The binder covered a surface of a DUF4177 domain-containing protein from Bacillota where a helix lay alongside β-strands, presenting both hydrophobic and charged side chains. It was a 126-residue nanobody (VHH), numbered here sequentially along the chain. All structures and binding outcomes below were computed, and none came from an experiment.

Target sequence: MYKTIVVKYSPKAKEMAARIEDVANQMEQEGFELVSCSITPSSKGILVFRQIKTPQPTEVCEHEKG

Starting nanobody: DVQLVESGGGLVQAGGSLRVSCAASGRSVSTLNMGWFRQAPGKEREFVAAIISSDGRTYYADSVKGRFTISRDSAKNTVYLQMNSLKPEDTAVYYCAALIVVEEGDDAIQPNPLYWGQGTQVTVSS

Structure prediction before any mutation:
């Protein structure tokens, strides 16, 4: 299942990036992964998300334990 | 999965008050941005109110400011919409939603509904 969210223009790239990150983190809490981010001619961000059905273990940043 | 169930709708006379409730399951309302929308017959669904999970800030459509109050009760995992000074124009199906929110400065948000309830009918007679 895909969802799209439009992020409003910000004149500063760091502010745009922060808005995108905030949306992505909110969506991650709901089980969605950011798939694409595009910028329109009006400088709005279109974020495309895909629902992940069973991602739980994903990765193990820790190596074999100790 | 988040599930949202609205209740408390009904028939009320103009000038009256009514509180609708939205019981959430699957997630705590303290971690979700939550909102209310409404749809009158023949019209598109419109935003009514939202409450932000992180700080509890509230936002309202201009048409309801001063008359409606959104609140939450984390112990009951429920969000409320207190509707006072009701008008016939407030007649609609009221929907609860969990939101992804993009804040637009101090006074505005862009609400993005992710999960919807089934709605509760509110009818205001003149």
């Amino acid at each position: 299942m895909y969802k799209t969210i439009v992020v409003k223009y910000s004149p500063k790239a760091k502010e745009m990036a922060a808005r995108i990150e905030d949306v992505a983190n909110q969506m991650e809490q709901e089980g969605f992964e950011l798939v694409s981010c595009s910028i329109t001619p009006s400088s709005k961000g279109i974020l495309v998300f895909r629902q992940i059905k069973t991602p739980q273990p994903t990765e193990v940043c820790e190596h074999e334990k100790g | 999965d988040v599930q949202l169930v609205e209740s408390g709708g009904g028939l009320v006379q103009a000038g009256g008050s009514l509180r609708v409730s939205c019981a959430a399951s699957g997630r705590s309302v303290s971690t979700l941005n939550m909102g209310w929308f409404r749809q009158a017959p023949g019209k598109e669904r419109e935003f009514v109110a939202a409450i932000i999970s992180s700080d509890g800030r509230t936002y309202y459509a201009d048409s309801v400011k001063g008359r409606f109050t959104i609140s939450r009760d984390s112990a009951k995992n429920t969000v409320y919409l207190q509707m006072n000074s009701l008008k016939p124009e407030d007649t609609a199906v009221y929907y609860c939603a969990a939101l992804i929110v993009v804040e637009e400065g101090d006074d505005a948000i862009q609400p993005n509904p992710l999960y919807w309830g089934q709605g509760t009918q509110v009818t205001v007679s003149s």

At the start, the binder's CDR3 loop supplied most of the interface. Its Ile100 rested against target Ile5, Gln26 and Met27, and its Gln110 hydrogen-bonded to the backbone of target Val6. From CDR1, binder Arg27 and Asn33 reached the target helix. Each mutant was made from the best design so far and compared with it.

Following p.Arg27Leu in CDR1 with p.Leu114Gly and p.Tyr115Gly in CDR3, the complex was predicted to be less stable. Binder Arg27 had formed a salt bridge with target Glu30 and a hydrogen bond to the Gln29 backbone. Binder Leu114 had nestled among target Lys3, Met27, Glu30 and Phe32, while binder Tyr115 hydrogen-bonded to Glu30. The mutant could not be placed reliably, and the loss could not be assigned to any one mutation.

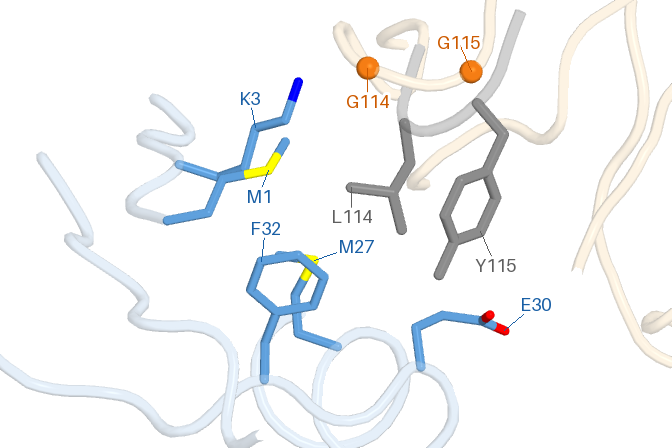
Binder p.Leu114Gly and p.Tyr115Gly, overlaid on the earlier pose, with old side chains gray, new ones orange, and target residues including Lys3, Met27, Glu30 and Phe32 blue. Here and below, any dashes link polar atoms that lie close in one sampled model; the text follows the consensus of the predictions, so the two can differ.

Combining p.Asn33Asp, p.Glu104Asp and p.Tyr115Phe gave a worse predicted binder. Binder Asn33 had hydrogen-bonded to target Gln26, and binder Glu104 in CDR3 had lain against target Lys8. The mutations added a negative charge, shortened a side chain and removed the hydroxyl at 115, but the pose was too uncertain to show which mattered.

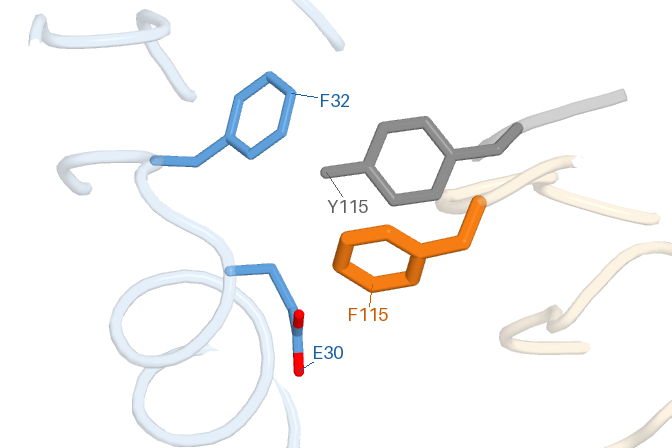
Binder p.Tyr115Phe with target Glu30 and Phe32.

The p.Asn33Ser mutant was predicted to bind about as well as the best design so far and was not kept. The shorter serine lost the hydrogen bond to target Gln26, while binder Leu32 settled against target Glu30 and binder Val102 against target Arg19. Either the bond was worth little or these contacts made up for it.

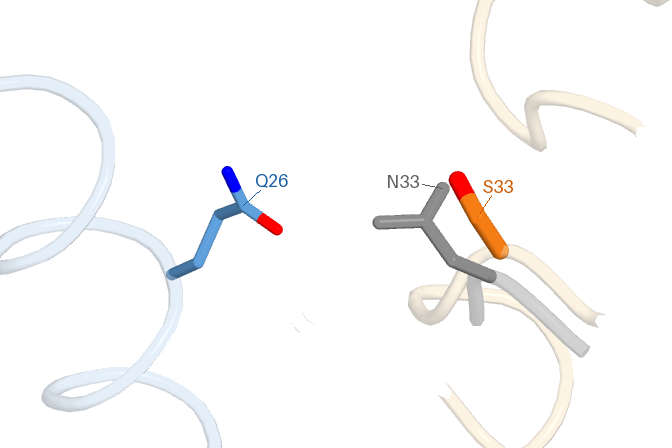
Binder p.Asn33Ser with target Gln26.

With p.Leu32Val in CDR1, the target was expected to associate as readily as before. Leucine and valine both only grazed target Glu30, so exchanging one hydrophobic group for another probably mattered little. Binder Tyr115 lost its hydrogen bond to Glu30 at no evident cost. The starting design stayed.

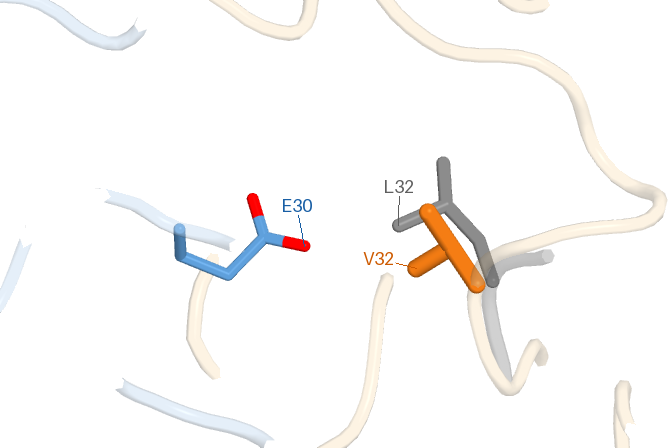
Binder p.Leu32Val with target Glu30.

The computed outcome for p.Val101Gly, p.Val102Ile and p.Glu104Asp, all in CDR3, was a loss. The backbone of binder Val101 had hydrogen-bonded to target Gln26, binder Val102 had brushed target Ile5, Val6 and Val23, and binder Glu104 had met target Lys8. No dependable pose emerged. Glycine may have loosened the loop, though its effect was not isolated.

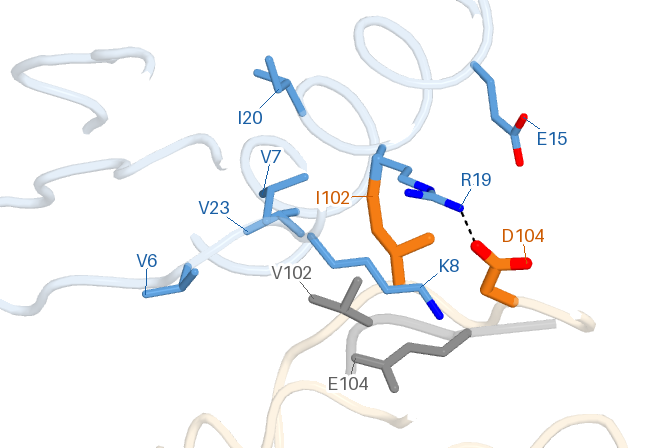
Binder p.Val102Ile and p.Glu104Asp among target residues including Val7, Lys8, Arg19 and Val23.

On its own, p.Val101Gln appeared to impair predicted binding, and left the pose uncertain. Glutamine could in principle have made the same backbone bond to target Gln26. The result therefore suggested that valine's compact, branched side chain helped hold the loop in position.

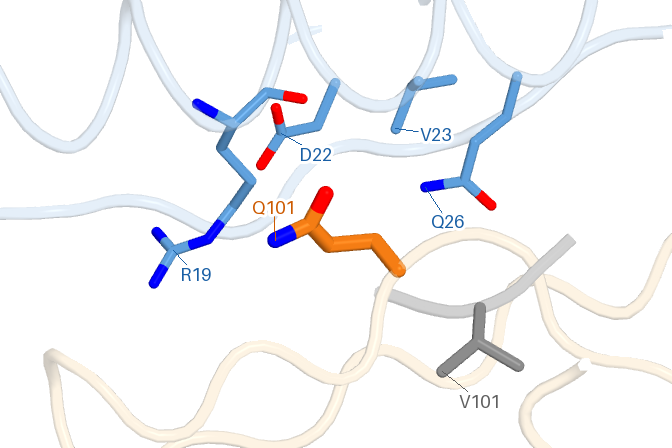
Binder p.Val101Gln with target Arg19, Asp22, Val23 and Gln26.

Following p.Glu104Tyr, the modelled complex was more stable. Glutamate had simply lain against target Lys8, whereas tyrosine hydrogen-bonded to the Lys8 backbone and pressed against both Lys8 and Arg19. An aromatic ring plausibly suited the long aliphatic stems of these basic residues. The backbone of binder Glu103 also gained a hydrogen bond to target Arg19, while binder Tyr115 lost its bond to target Glu30. This became the best design so far.

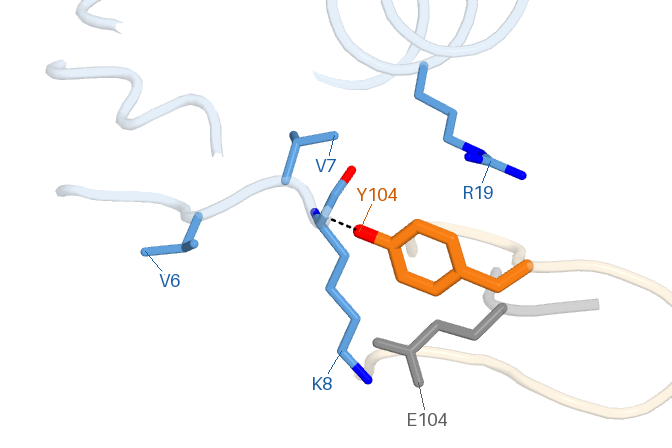
Binder p.Glu104Tyr with target Val6, Val7, Lys8 and Arg19.

In CDR2, p.Ser54Arg brought no real change in predicted binding and was set aside. Serine had made no lasting contact, and arginine only skimmed target Asp22, apparently without making use of the opposite charge. Binder Val102 gained contact with target Val23 and binder Tyr115 regained its hydrogen bond, to no net benefit.

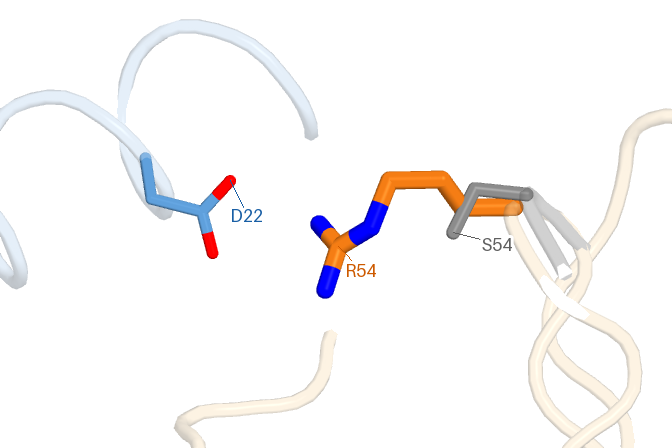
Binder p.Ser54Arg with target Asp22.

The p.Val101Ser mutant was predicted to bind the target worse. With its position unresolved, the fate of the backbone bond to target Gln26 was unknown. A small polar residue had now fared like a long one, which pointed to valine's hydrophobicity or branching more than to size alone.

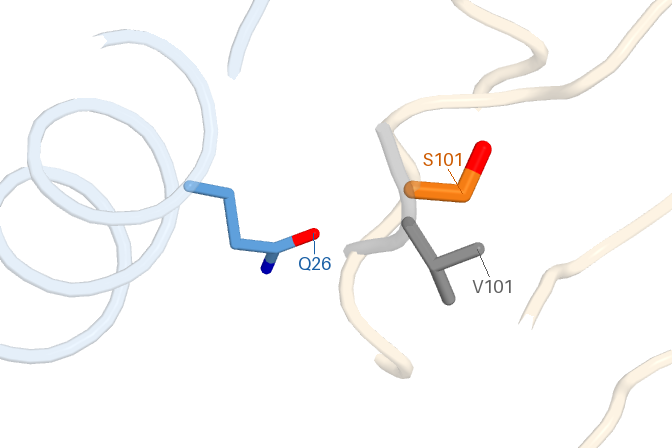
Binder p.Val101Ser with target Gln26.

The mutant carrying p.Glu103Gln, p.Tyr104Lys and p.Tyr115Asn was expected to associate less readily than the best design so far. The mutations replaced the residue whose backbone bonded to target Arg19, the ring against target Lys8 and Arg19, and a light contact with target Glu30 and Phe32. Lysine beside basic residues may have been repelled, but this was neither tested alone nor supported by a trustworthy pose.

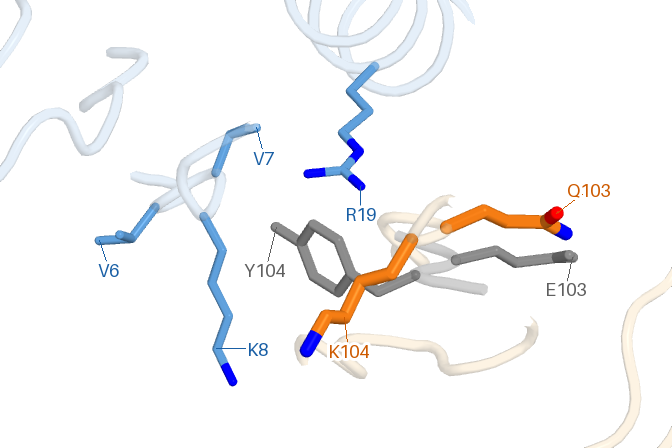
Binder p.Tyr104Lys and p.Glu103Gln with target Val6, Val7, Lys8 and Arg19.

For p.Val101Asn, p.Val102His and p.Leu114Pro together, the computed outcome was a large loss. These hydrophobic binder residues had engaged target Gln26, Arg19 and the patch around Met27 and Phe32, respectively. Polar replacements and a backbone-restricting proline may have disturbed both ends of the interface, and the mutant had no well-defined placement.

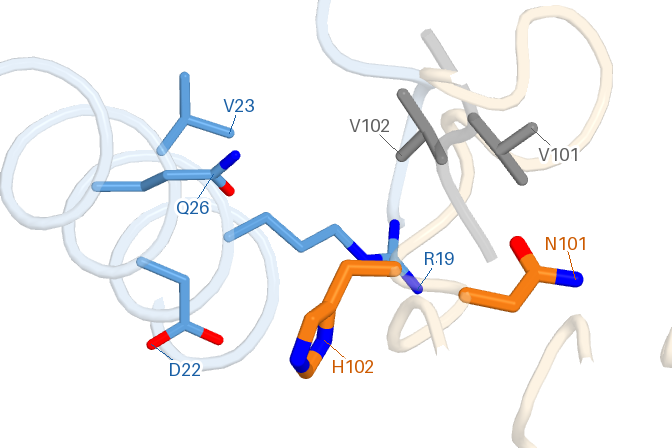
Binder p.Val102His and p.Val101Asn with target Arg19, Asp22, Val23 and Gln26.

In CDR3, p.Glu103Phe appeared to improve predicted binding. The backbone bond to target Arg19 disappeared, phenylalanine made only glancing contact with target Arg19, Asp22 and Gln26, and binder Tyr115 bonded to target Glu30 again. These contacts did not readily explain the gain, although removing a negative charge near Asp22 may have helped. The mutation was carried forward.

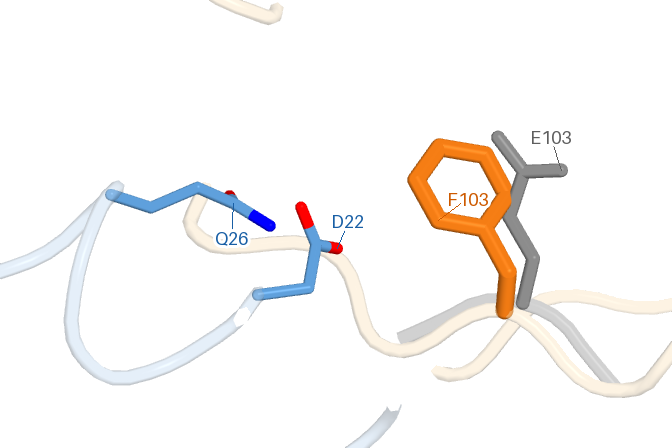
Binder p.Glu103Phe with target Asp22 and Gln26.

Following p.Val102Leu, the complex was predicted to be much less stable. Valine had sat against target Val7 and Arg19, and leucine kept those contacts while adding Val23. The contacts alone thus gave no reason for the loss. One possibility was that the larger side chain crowded the space between strand and helix.

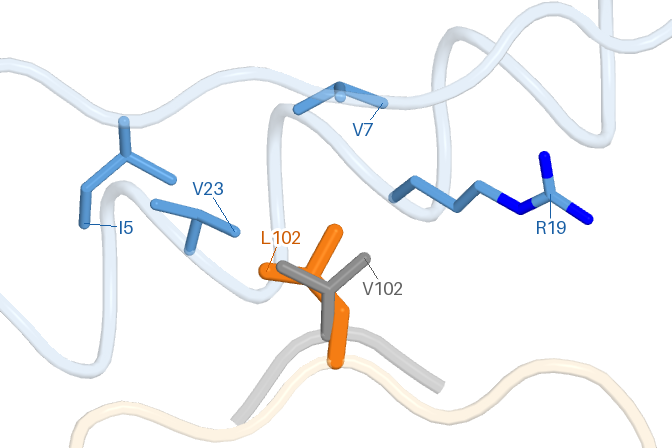
Binder p.Val102Leu with target Ile5, Val7, Arg19 and Val23.

The p.Leu32Arg mutation made a better predicted binder. Where leucine had only grazed target Glu30, arginine formed a salt bridge with it, joining binder Arg27 at the same carboxylate. Length and positive charge seemed to supply what leucine and valine lacked, even though binder Tyr115 lost its bond to Glu30. This became the best design so far.

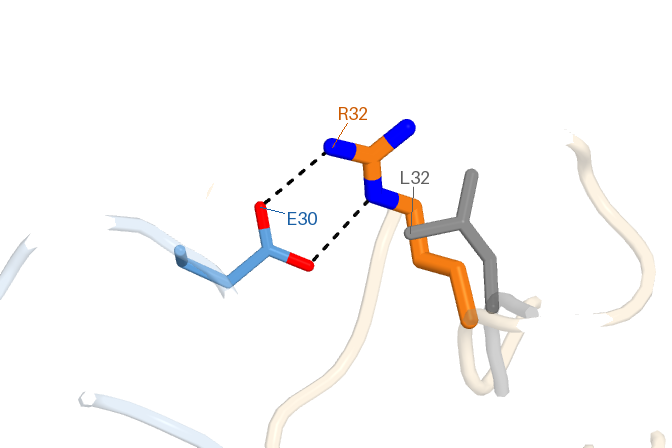
Binder p.Leu32Arg with target Glu30.

The p.Asn112Leu mutant, altered in CDR3, was predicted to bind worse. Leucine lay against target Ile5 as asparagine had, but binder Ile100 lost its own contact with Ile5, while binder Val102 gained one with target Val23. The seemingly good hydrophobic match may have displaced a useful neighbor.

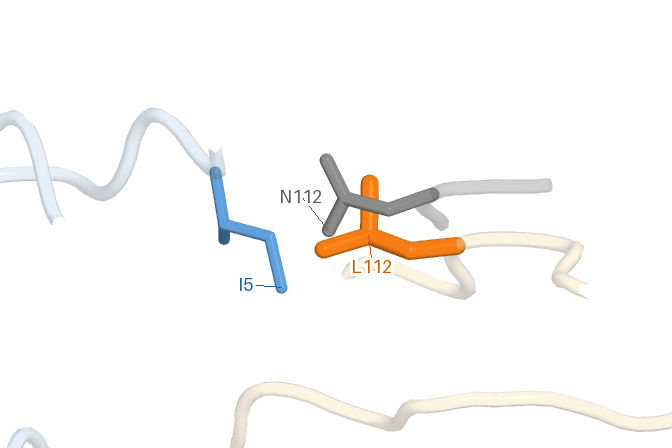
Binder p.Asn112Leu with target Ile5.

With p.Leu114Val, the target was expected to associate far less readily. Valine still met target Lys3, Met27 and Glu30 but no longer reached Phe32. Binder Tyr115 gained contact with target Glu30 and a hydrogen bond to its backbone, without rescuing the mutant. Leucine's extra reach was probably needed to fill this largely hydrophobic patch.

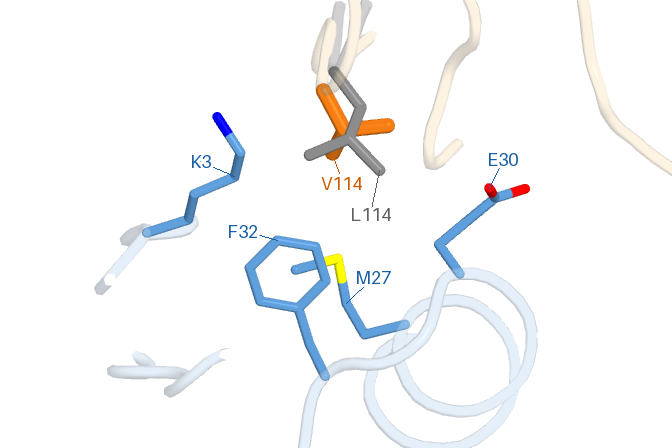
Binder p.Leu114Val with target Lys3, Met27, Glu30 and Phe32.

The computed outcome for p.Arg27Trp, p.Val101Leu and p.Phe103Glu was a large loss. Tryptophan gave up the salt bridge to target Glu30 and found no stable partner, although binder Arg32 drew closer to target Gln29 and Glu30. Leucine kept the backbone bond to target Gln26, and glutamate only brushed target Arg19. The lost bridge and the reversal of an earlier gain were both plausible causes.

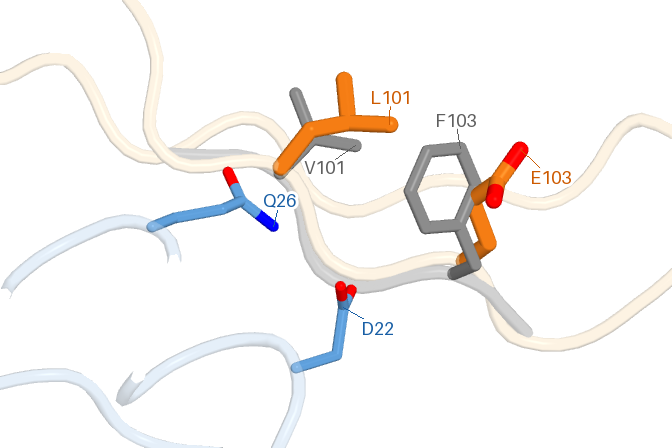
Binder p.Val101Leu and p.Phe103Glu with target Asp22 and Gln26.

Together, p.Arg32Lys, p.Phe103His and p.Leu114Ile appeared to impair predicted binding severely. Lysine kept a salt bridge to target Glu30, but binder Arg27 lost its own. Histidine lightly touched target Arg19 and Asp22, and isoleucine retained target Lys3 and Glu30 while losing Met27 and Phe32. That retreat resembled the valine mutant's, though the other mutations may have shared the blame.

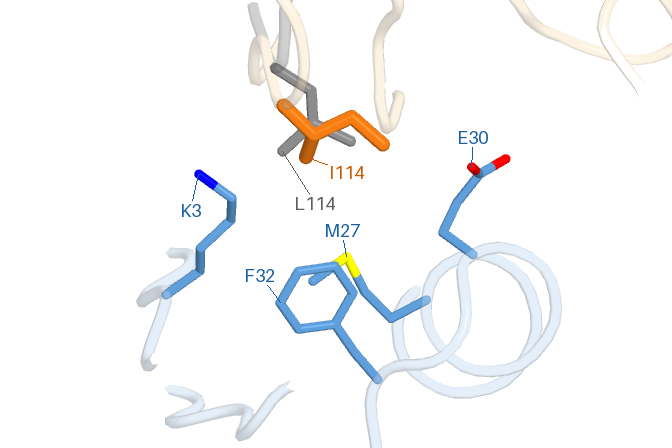
Binder p.Leu114Ile with target Lys3, Met27, Glu30 and Phe32.

Following p.Val101Ile, p.Asp107Gly and p.Ala108Ser, all in CDR3, the modelled complex was more stable. Isoleucine, β-branched and hydrophobic like valine, preserved the backbone bond to target Gln26. Binder positions 107 and 108 had no persistent target contact before or after. The contacts did not explain the gain, and no single mutation could be credited. All three were kept.

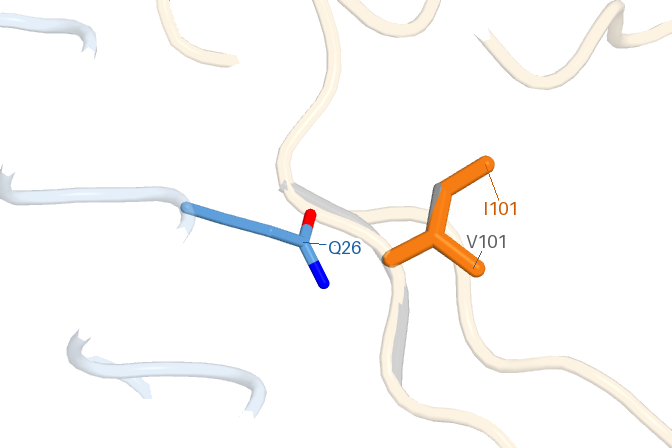
Binder p.Val101Ile with target Gln26.

That mutant was the best design overall, carrying p.Leu32Arg, p.Val101Ile, p.Glu103Phe, p.Glu104Tyr, p.Asp107Gly and p.Ala108Ser. It was predicted to bind far better than the starting nanobody, with moderate confidence in its interface.

Final nanobody: DVQLVESGGGLVQAGGSLRVSCAASGRSVSTRNMGWFRQAPGKEREFVAAIISSDGRTYYADSVKGRFTISRDSAKNTVYLQMNSLKPEDTAVYYCAALIIVFYGDGSIQPNPLYWGQGTQVTVSS

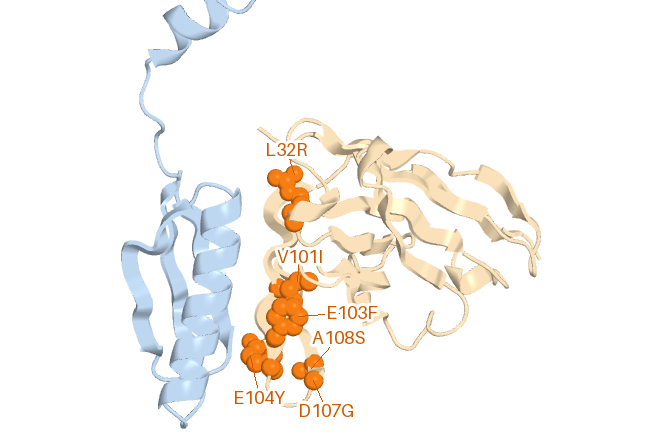
The whole final complex, with the target pale blue, the binder pale orange and side chains that differ from the start as orange spheres.

The predictions favored a binder that met target Glu30 with positive charge, supplied by arginines at 27 and 32, and laid tyrosine at 104 against target Lys8 and Arg19. They preferred phenylalanine to glutamate at binder position 103, for reasons that remained unclear. Binder Ile100, against target Ile5, Gln26 and Met27, and binder Gln110, bonded to the target Val6 backbone, were part of the interface at both start and finish but were never varied.

Elsewhere, shape seemed to count as much as chemistry. The predictions favored a β-branched hydrophobic residue at binder position 101, whose backbone bonded to target Gln26, and valine at 102, against target Val7 and Arg19. They also favored leucine at 114, although its main contacts in the final model had narrowed to target Lys3 and Glu30. The hydrogen bond from binder Asn33 appeared replaceable, and that from Tyr115 came and went without tracking the outcome. The substitutions to avoid, on these predictions, were polar residues at 101, leucine at 102 or 112, and a shorter side chain at 114.